Designing a nanobody against a glutaredoxin family protein

How can one binder suit a surface that is both oily and charged? This site, on a glutaredoxin family protein from a Lentisphaerota bacterium, sets tryptophan, proline and isoleucine among arginines and acidic residues. Covering nonpolar groups is generally favorable, but taking a charge out of water is costly unless it finds a partner. All structures and outcomes here are computed predictions, and none comes from an assay.

Target sequence: MTWQDLSRHRLVVYSTTWCPDCHRLKRVFQGRGVAFTEIDIDADAAAAERLQKATGRTAIPFVQIDDAGMIRGWHEGEPGRFSETRFLEEAEALLKGVGKA

Starting nanobody: QVQLVESGGGLVQPGGSLRLSCAASGFESGIRVMNWYRQVPGQGLEWVTSIDTYNYAYYADSVKGRFTVSRDNPKSTVSLQMNSLKPEDTGVYYCMAADYYKYNRKHWGQGTQVTVSS

Modelled complex:
Amino acid sequence: MTWQDLSRHRLVVYSTTWCPDCHRLKRVFQGRGVAFTEIDIDADAAAAERLQKATGRTAIPFVQIDDAGMIRGWHEGEPGRFSETRFLEEAEALLKGVGKA
Amino acid sequence: QVQLVESGGGLVQPGGSLRLSCAASGFESGIRVMNWYRQVPGQGLEWVTSIDTYNYAYYADSVKGRFTVSRDNPKSTVSLQMNSLKPEDTGVYYCMAADYYKYNRKHWGQGTQVTVSS
């Protein structure tokens, strides 16, 4: 899966203004020309509840892809630990799981 | 219990500088993200800056280039150097501690007043 492939999908980023990982993810999307809409879960309590129910977590950011579900916008480790390759692999896996079921 | 205490607020003329400090105590584990917010008169609460445990800092566009956040992890303090202050920077400045793995658990200080006026 490429960034061009991903950009054909509807992307919604669940984030907050204060979150360092959220800033990094948005910068990557912007640098790759990937359009997205953003939901600030500090300003939208219903969205925060939906995120928690969908992911089982109180962590951010998450990226919703179409109606297929959500993938995390971060990887464990130190700053700069966001892997574009891992993110695209997780996006592909999400889309294949929904498309095959 | 987590406590955050801000200090360093005051009255300053336009173009002046102030340095705010936030002392943190009572954490069972390290603070992951330290934040400054401000309550500007007639407006809602506004995010100003964040700094993580690795000293990567992020700023609102309105303060970028004028404000610098720094963190002293051994002393559990965060500081905000505010330069080239403008009347629109007037407000109550709050320190906030958060963890991006538990975004619904925020700890707020009581705030410190900054007034920029001739």
């Amino acid at each position: 899966m490429t960034w061009q492939d991903l950009s054909r999908h509807r992307l919604v980023v669940y984030s907050t203004t204060w979150c360092p990982d959220c800033h990094r993810l948005k910068r990557v999307f912007q640098g790759r020309g990937v359009a997205f809409t953003e939901i600030d879960i500090d300003a939208d309590a219903a969205a925060a509840e939906r995120l928690q129910k969908a992911t089982g977590r109180t962590a951010i950011p998450f990226v919703q892809i179409d109606d297929a579900g959500m993938i995390r916008g971060w990887h464990e480790g130190e700053p700069g630990r966001f892997s574009e390759t891992r993110f695209l692999e997780e996006a592909e896996a999400l889309l294949k799981g929904v498309g095959k079921a | 219990q987590v406590q955050l205490v801000e200090s360093g607020g005051g009255l300053v003329q336009p173009g002046g500088s102030l340095r705010l400090s936030c002392a943190a105590s009572g954490f069972e584990s390290g603070i992951r993200v330290m934040n400054w917010y401000r309550q500007v008169p007639g407006q809602g609460l506004e995010w100003v800056t964040s700094i993580d445990t690795y000293n990567y800092a992020y700023y609102a566009d309105s303060v970028k280039g004028r404000f610098t956040v720094s963190r002293d992890n051994p002393k559990s303090t965060v500081s905000l150097q505010m330069n080239s202050l403008k009347p629109e920077d007037t407000g109550v400045y709050y320190c906030m501690a958060a963890d991006y793995y538990k975004y619904n658990r925020k700890h707020w200080g009581q705030g410190t007043q900054v007034t920029v006026s001739s």

Numbering runs sequentially along each chain, with no antibody scheme. In the starting model, the binder's Val33, Trp47, Ser50 and much of its CDR3 loop surround target Trp18. Binder Tyr100 pairs its backbone with target Ile60, and binder Tyr103 lies against target Ile41, Leu51 and Ile60. Every mutation is in the binder, and each mutant is compared with the parent sequence, the best design so far.

Does the mutant combining aspartate 99 to tryptophan with lysine 106 to methionine at least match the parent sequence?

Result: No, its predicted binding falls far short. In CDR3, Asp99 only grazes target Trp18, while Lys106 rests against that ring and forms a salt bridge with target Asp42. The mutant cannot be placed reliably on the target. Lost charge pairing or added bulk could be responsible.

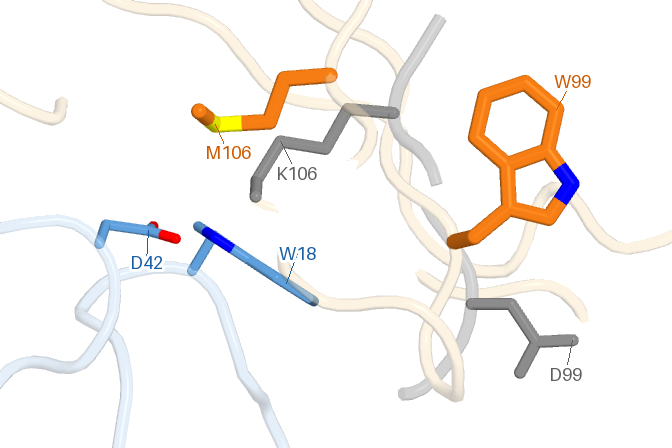
Aspartate 99 to tryptophan and lysine 106 to methionine near target Trp18 and Asp42, with old side chains gray, new ones orange and target residues blue. Here and below, any dashes link polar atoms that lie close in one sampled model; the text goes by what most predictions agree on, which may be fewer bonds.

Is predicted binding impaired by aspartate 52 to valine?

Result: Yes, it is impaired. Asp52, in CDR2, only brushes target Pro20, and the valine mutant has no dependable binding geometry. So faint a contact does not explain the loss.

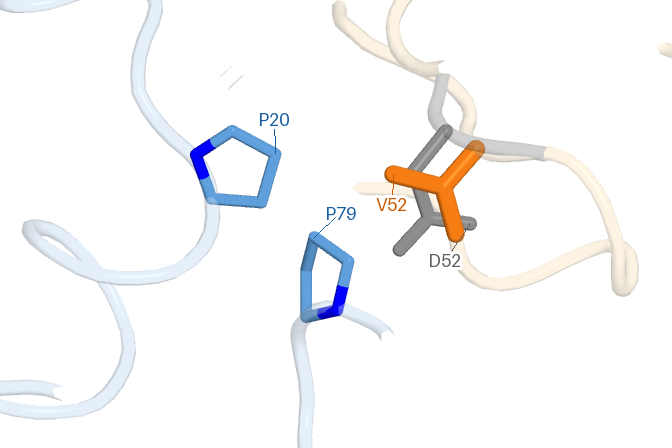
Aspartate 52 to valine, with target Pro20 and Pro79.

Does lysine 106 to aspartate leave the modelled affinity intact?

Result: No, it drops sharply, and no trustworthy complex emerges. The mutation replaces the positive partner of target Asp42 with a negative charge and shortens the chain that lay against target Trp18. Repulsion is a likely cause.

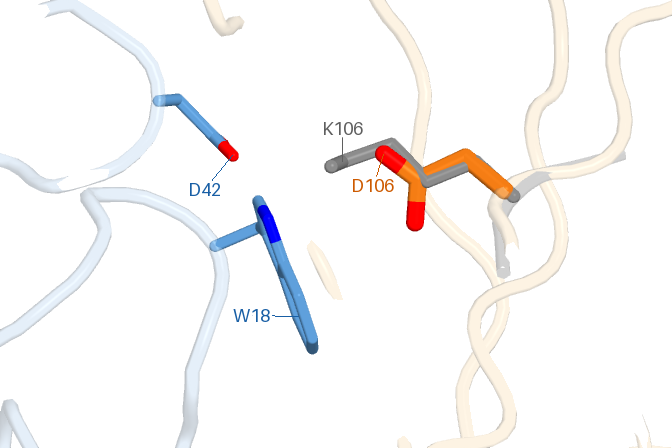
Lysine 106 to aspartate, laid onto the earlier design's pose, with target Trp18 and Asp42.

Does tyrosine 58 to glutamine affect how the binder binds?

Result: It seems to: predicted binding improves. At this CDR2 position, tyrosine touches target Pro20 and His23, whereas glutamine keeps only His23. Nearby, binder Tyr56 now settles against target Pro20 and Arg24, and binder Asp52 forms a salt bridge with Arg24. The gain may come from these neighbors fitting the target helix better. This mutant becomes the parent sequence.

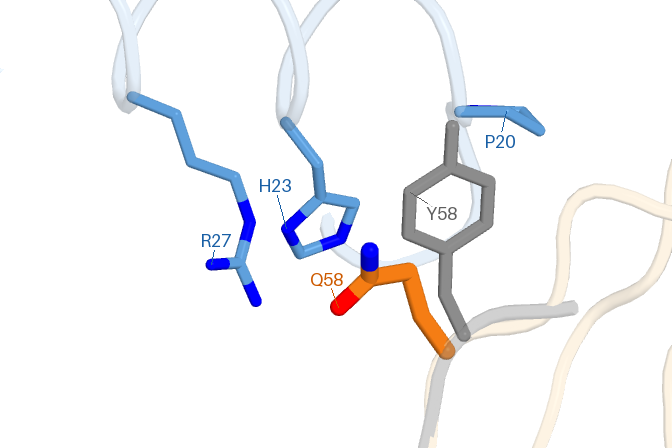
Tyrosine 58 to glutamine, with target Pro20, His23 and Arg27.

Do asparagine 104 to arginine and lysine 106 to methionine together make a better binder?

Result: No, the prediction is for a worse one. In CDR3, Asn104 touches only target Thr58. Arginine also reaches target Trp18 and Ile41 and takes over the salt bridge to Asp42, while Met106 lies against Trp18. However, binder Tyr101 and Lys102 lose their hydrogen bonds to target Thr58, and binder Tyr103 leaves Trp18. The new contacts apparently fail to repay the disturbance to the loop, though neither mutation can be blamed alone.

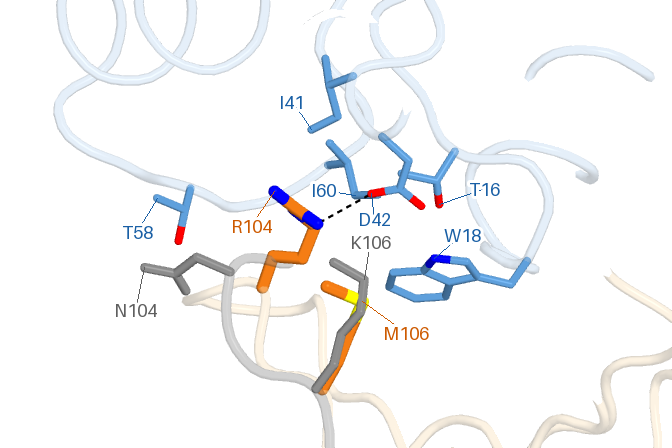
Asparagine 104 to arginine and lysine 106 to methionine, with the old binder laid onto the new pose, near target Trp18, Ile41, Asp42 and Thr58.

How would valine 33 to tyrosine change engagement with the target?

Result: It greatly weakens predicted engagement. Val33, in CDR1, fits against target Trp18 and Pro20, and the tyrosine mutant finds no convincing placement. A large ring probably overfills a space suited to a compact side chain.

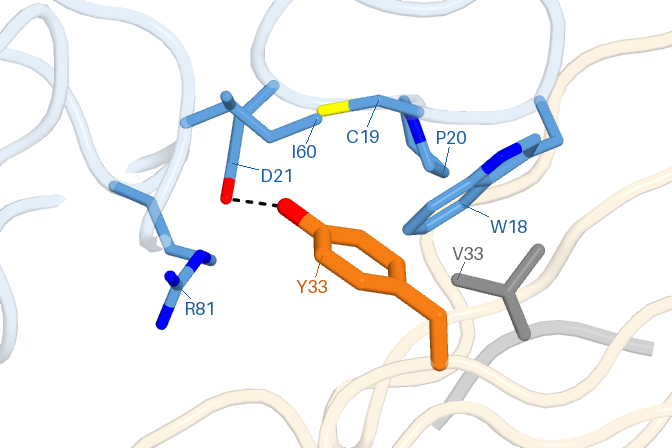
Valine 33 to tyrosine, with target Trp18, Pro20 and Asp21.

Is the serine 50 to arginine mutant at least as good as the parent sequence?

Result: No, it is predicted to be far worse. Ser50, in CDR2, touches target Trp18 and hydrogen bonds to its backbone. With arginine, the binding geometry becomes uncertain. A long, charged side chain is presumably hard to accommodate so close to the target.

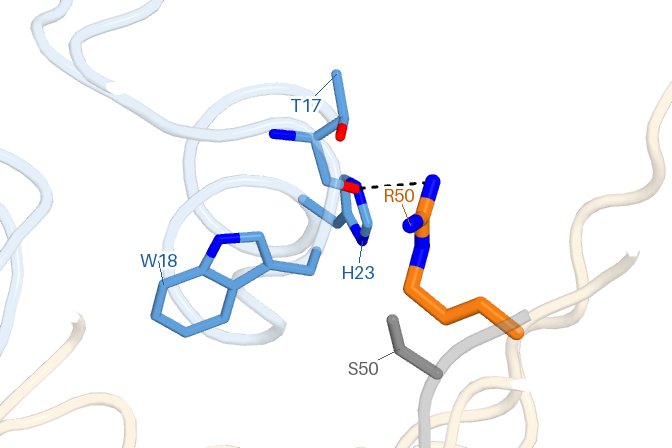
Serine 50 to arginine, with target Thr17, Trp18 and His23.

Does tyrosine 54 to valine impair binding?

Result: Not at all; predicted binding is enhanced. Tyr54, in CDR2, leans on target Pro79, while valine merely skims target Arg24. Meanwhile, binder Tyr100 and Tyr101 gain contact with target Arg81. Removing the ring may let the binder settle differently, but the local contacts offer no clear explanation. Val54 is carried forward.

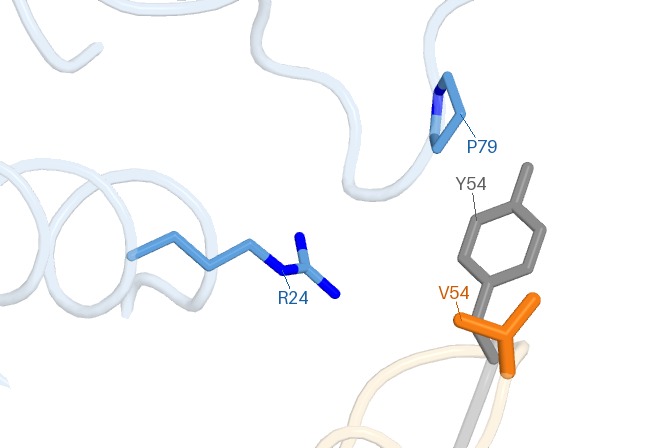
Tyrosine 54 to valine, with target Arg24 and Pro79.

Is affinity intact after glutamine 58 to phenylalanine and tyrosine 101 to glutamate?

Result: Predicted affinity actually increases. Where Gln58 touches only target His23, phenylalanine also covers Trp18, Cys19 and Pro20, a good match for a nonpolar ring. In CDR3, Tyr101 contacts target Trp74 and hydrogen bonds to Thr58, Glu76 and Arg81. Glutamate exchanges these for salt bridges with target Arg57 and Arg72, although it sits near the like charge of Glu76. Either mutation could supply the gain, and both enter the parent sequence.

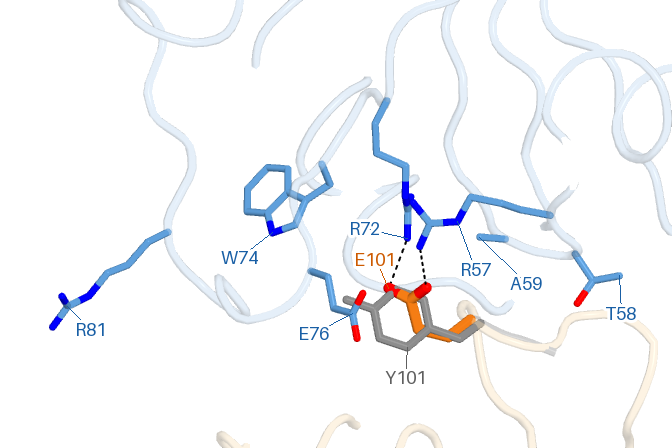
Tyrosine 101 to glutamate, with target Arg57, Arg72, Trp74, Glu76 and Arg81.

Does phenylalanine 58 to leucine make a difference to binding?

Result: It doesn't appear to, as the two predictions are about level. Leucine keeps target Pro20 and His23 but no longer reaches Trp18 or Cys19. The ring's extra coverage therefore seems dispensable. The parent sequence retains Phe58.

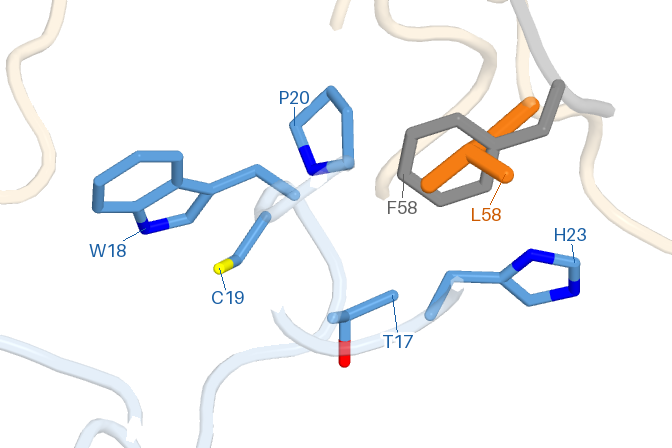
Phenylalanine 58 to leucine, with target Trp18, Cys19, Pro20 and His23.

Does tyrosine 56 to methionine make this a better binder?

Result: No, it makes a worse one in the model. Tyr56, in CDR2, lies across target Pro20, His23 and Arg24 and hydrogen bonds to His23. Methionine scarcely reaches Arg24, and binder Phe58 also slips off target Trp18 and Cys19. A flexible chain seems a poor substitute for a flat ring with a hydroxyl on this helix.

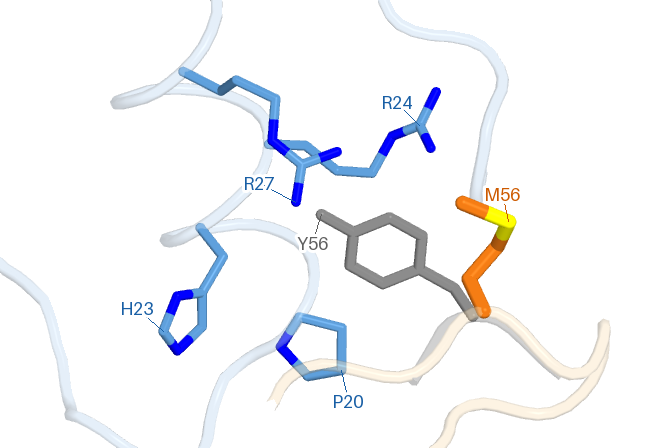
Tyrosine 56 to methionine, with target Pro20, His23 and Arg24.

How would serine 50 to tyrosine with glutamate 101 to glutamine change engagement?

Result: Predicted engagement weakens greatly. Tyr50 spreads over target Trp18, Cys19, Pro20 and His23 and hydrogen bonds to His23, but serine's backbone bond is gone, and binder Trp47 and Phe58 lose touch with target Trp18. Neutral Gln101 rests against target Glu76 without the arginine salt bridges. Crowding and lost charge pairing may both contribute.

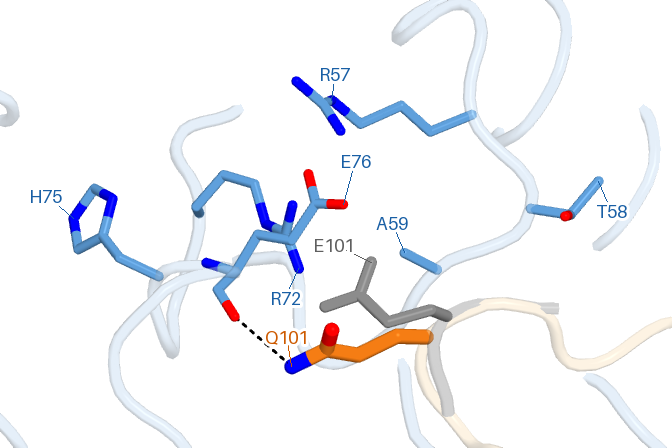
Glutamate 101 to glutamine, with target Arg57, Arg72 and Glu76.

Does the valine 33 to proline mutant clear the bar set by the parent sequence?

Result: No, its computed binding falls far short. Proline keeps valine's contact with target Pro20 but loses Trp18, and binder Ser50 and Tyr56 lose contacts too. Small size is apparently not enough: proline also constrains the backbone and lacks an amide hydrogen.

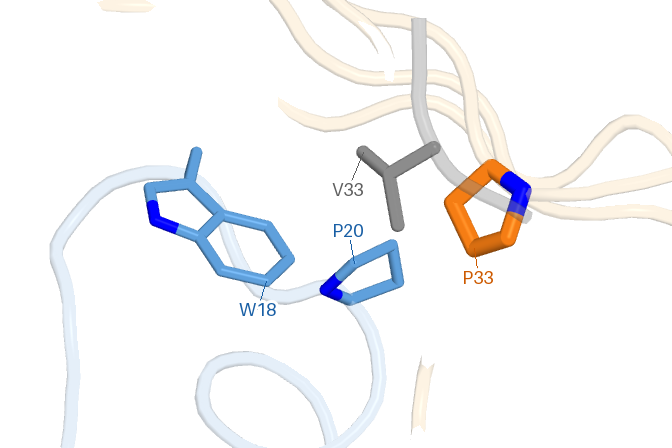
Valine 33 to proline, with target Trp18 and Pro20.

Is binding impaired by serine 50 to glycine?

Result: Yes, predicted binding is impaired. Glycine makes no lasting contact with the target, giving up both the packing against target Trp18 and the hydrogen bond to its backbone. Since glycine cannot crowd anything, this suggests that serine makes a contribution of its own.

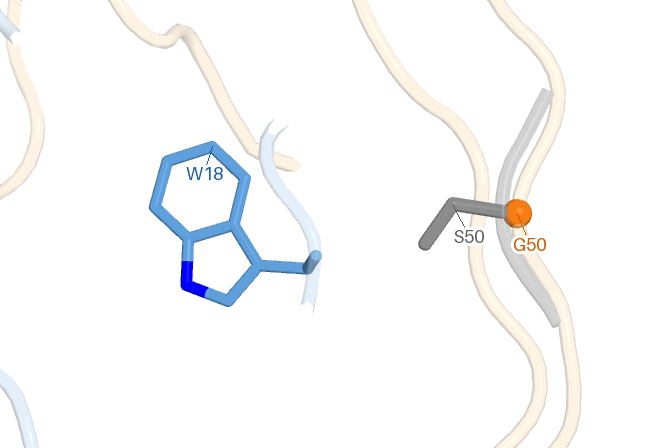
Serine 50 to glycine, with target Trp18.

Does valine 33 to tyrosine, made in the current parent sequence, leave affinity intact?

Result: No, predicted affinity drops steeply. Like valine, tyrosine touches target Trp18 and Pro20, and it adds a hydrogen bond to Asp21. But binder Tyr100 loses its hold on target Trp18, Cys19 and Pro20. The new ring seems to displace a useful neighbor, consistent with the crowding inferred earlier.

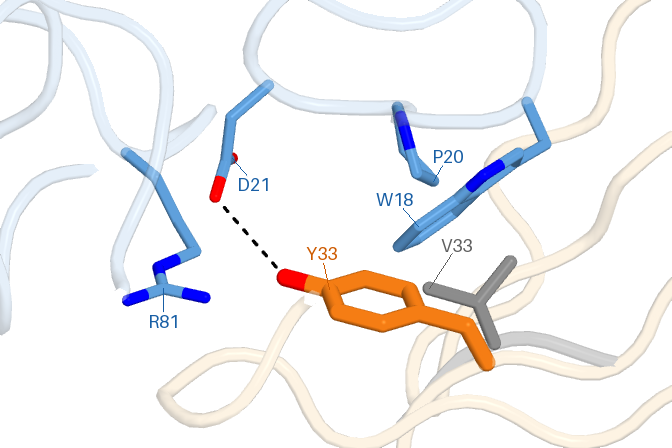
Valine 33 to tyrosine, with target Trp18, Pro20, Asp21 and Arg81.

Do phenylalanine 58 to aspartate and glutamate 101 to aspartate together affect binding?

Result: They seem to: modelled binding weakens greatly. Asp58 hydrogen bonds to target His23 and pairs with Arg27, but abandons Trp18, Cys19 and Pro20, while binder Tyr56 loses target His23. Asp101, one carbon shorter than glutamate, loses the bridges to target Arg57 and Arg72 yet stays near Glu76. Keeping the charge does not preserve the pairing, though the blame cannot be divided between these mutations.

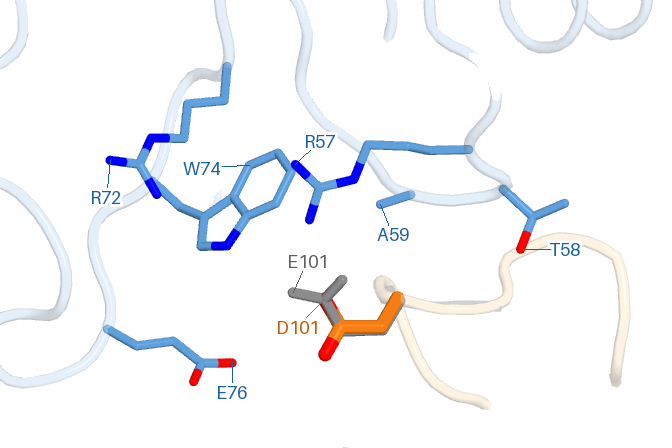
Glutamate 101 to aspartate, with target Arg57, Thr58, Arg72 and Glu76.

Do serine 50 to methionine and lysine 102 to arginine make a better binder?

Result: No, a far worse one is predicted. Met50 touches target Trp18 and Pro20 but lacks serine's hydrogen bond. Binder Tyr56 comes away from target His23, and binder Phe58 from target Trp18. In CDR3, Arg102 keeps lysine's backbone pairing with target Thr58. Methionine is thus the likelier cause, although it is not tested alone.

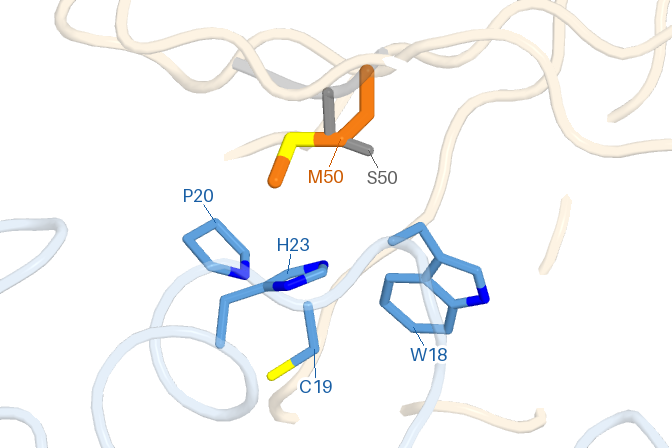
Serine 50 to methionine, with target Trp18, Pro20 and His23.

How would aspartate 52 to tyrosine change engagement?

Result: Predicted engagement is much weaker. In this parent sequence, Asp52 rests on target Pro20 and forms a salt bridge with Arg24. Tyrosine removes the charge and adds bulk, either of which might explain why no credible complex is found.

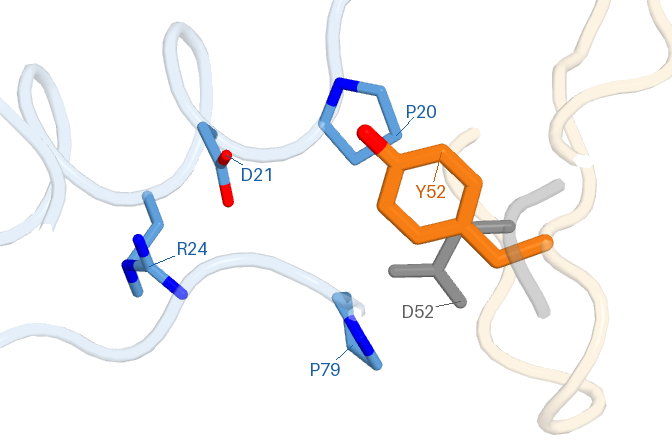
Aspartate 52 to tyrosine, with target Pro20, Asp21 and Arg24.

Does the aspartate 52 to leucine mutant at least equal the parent sequence?

Result: No, it falls far short in the prediction and has no reliable placement. Leucine is closer to aspartate in shape but cannot pair with target Arg24. Valine also fares worse before that salt bridge appears, so aspartate's polarity or its influence on the loop may matter too.

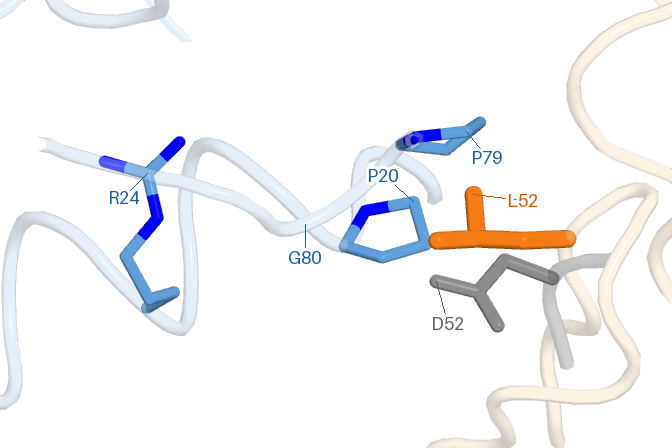
Aspartate 52 to leucine, with target Pro20, Arg24 and Pro79.

The best design overall carries tyrosine 54 to valine, tyrosine 58 to phenylalanine (by way of glutamine) and tyrosine 101 to glutamate. It is predicted to bind far better than the starting nanobody, and its interface is modelled with confidence.

Final sequence: QVQLVESGGGLVQPGGSLRLSCAASGFESGIRVMNWYRQVPGQGLEWVTSIDTVNYAFYADSVKGRFTVSRDNPKSTVSLQMNSLKPEDTGVYYCMAADYEKYNRKHWGQGTQVTVSS

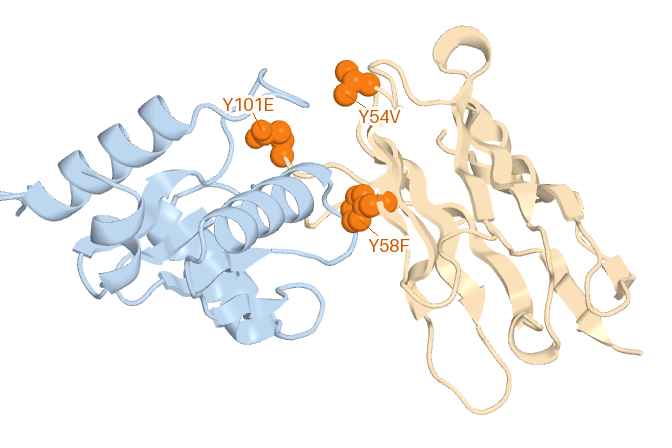
The whole final complex, with the target pale blue, the binder pale orange and side chains that differ from the start as orange spheres.

What does this target want from a binder? The predictions favor a close fit around target Trp18 and Pro20, with compact valine at binder position 33 and small, hydrogen-bonding serine at 50. Binder Trp47, Met96, Ala98, Tyr100 and Tyr103 complete the surroundings of Trp18, and the CDR3 backbone pairs with target Thr58 and Ile60, though these five side chains are never varied. Along the target helix bearing His23 and Arg24, the predictions favor tyrosine at binder position 56, phenylalanine or leucine at 58, and valine over tyrosine at 54.

Around this center, they favor complementary charges: binder Asp52 for target Arg24, binder Lys106 for target Asp42, and binder Glu101 for target Arg57 and Arg72, although position 101 is only ever changed alongside another. They argue against bulk at binder positions 33 and 50, proline at 33, glycine at 50, nonpolar or aromatic replacements at 52, a negative charge at 106, and new contacts that come at the expense of well-placed neighbors.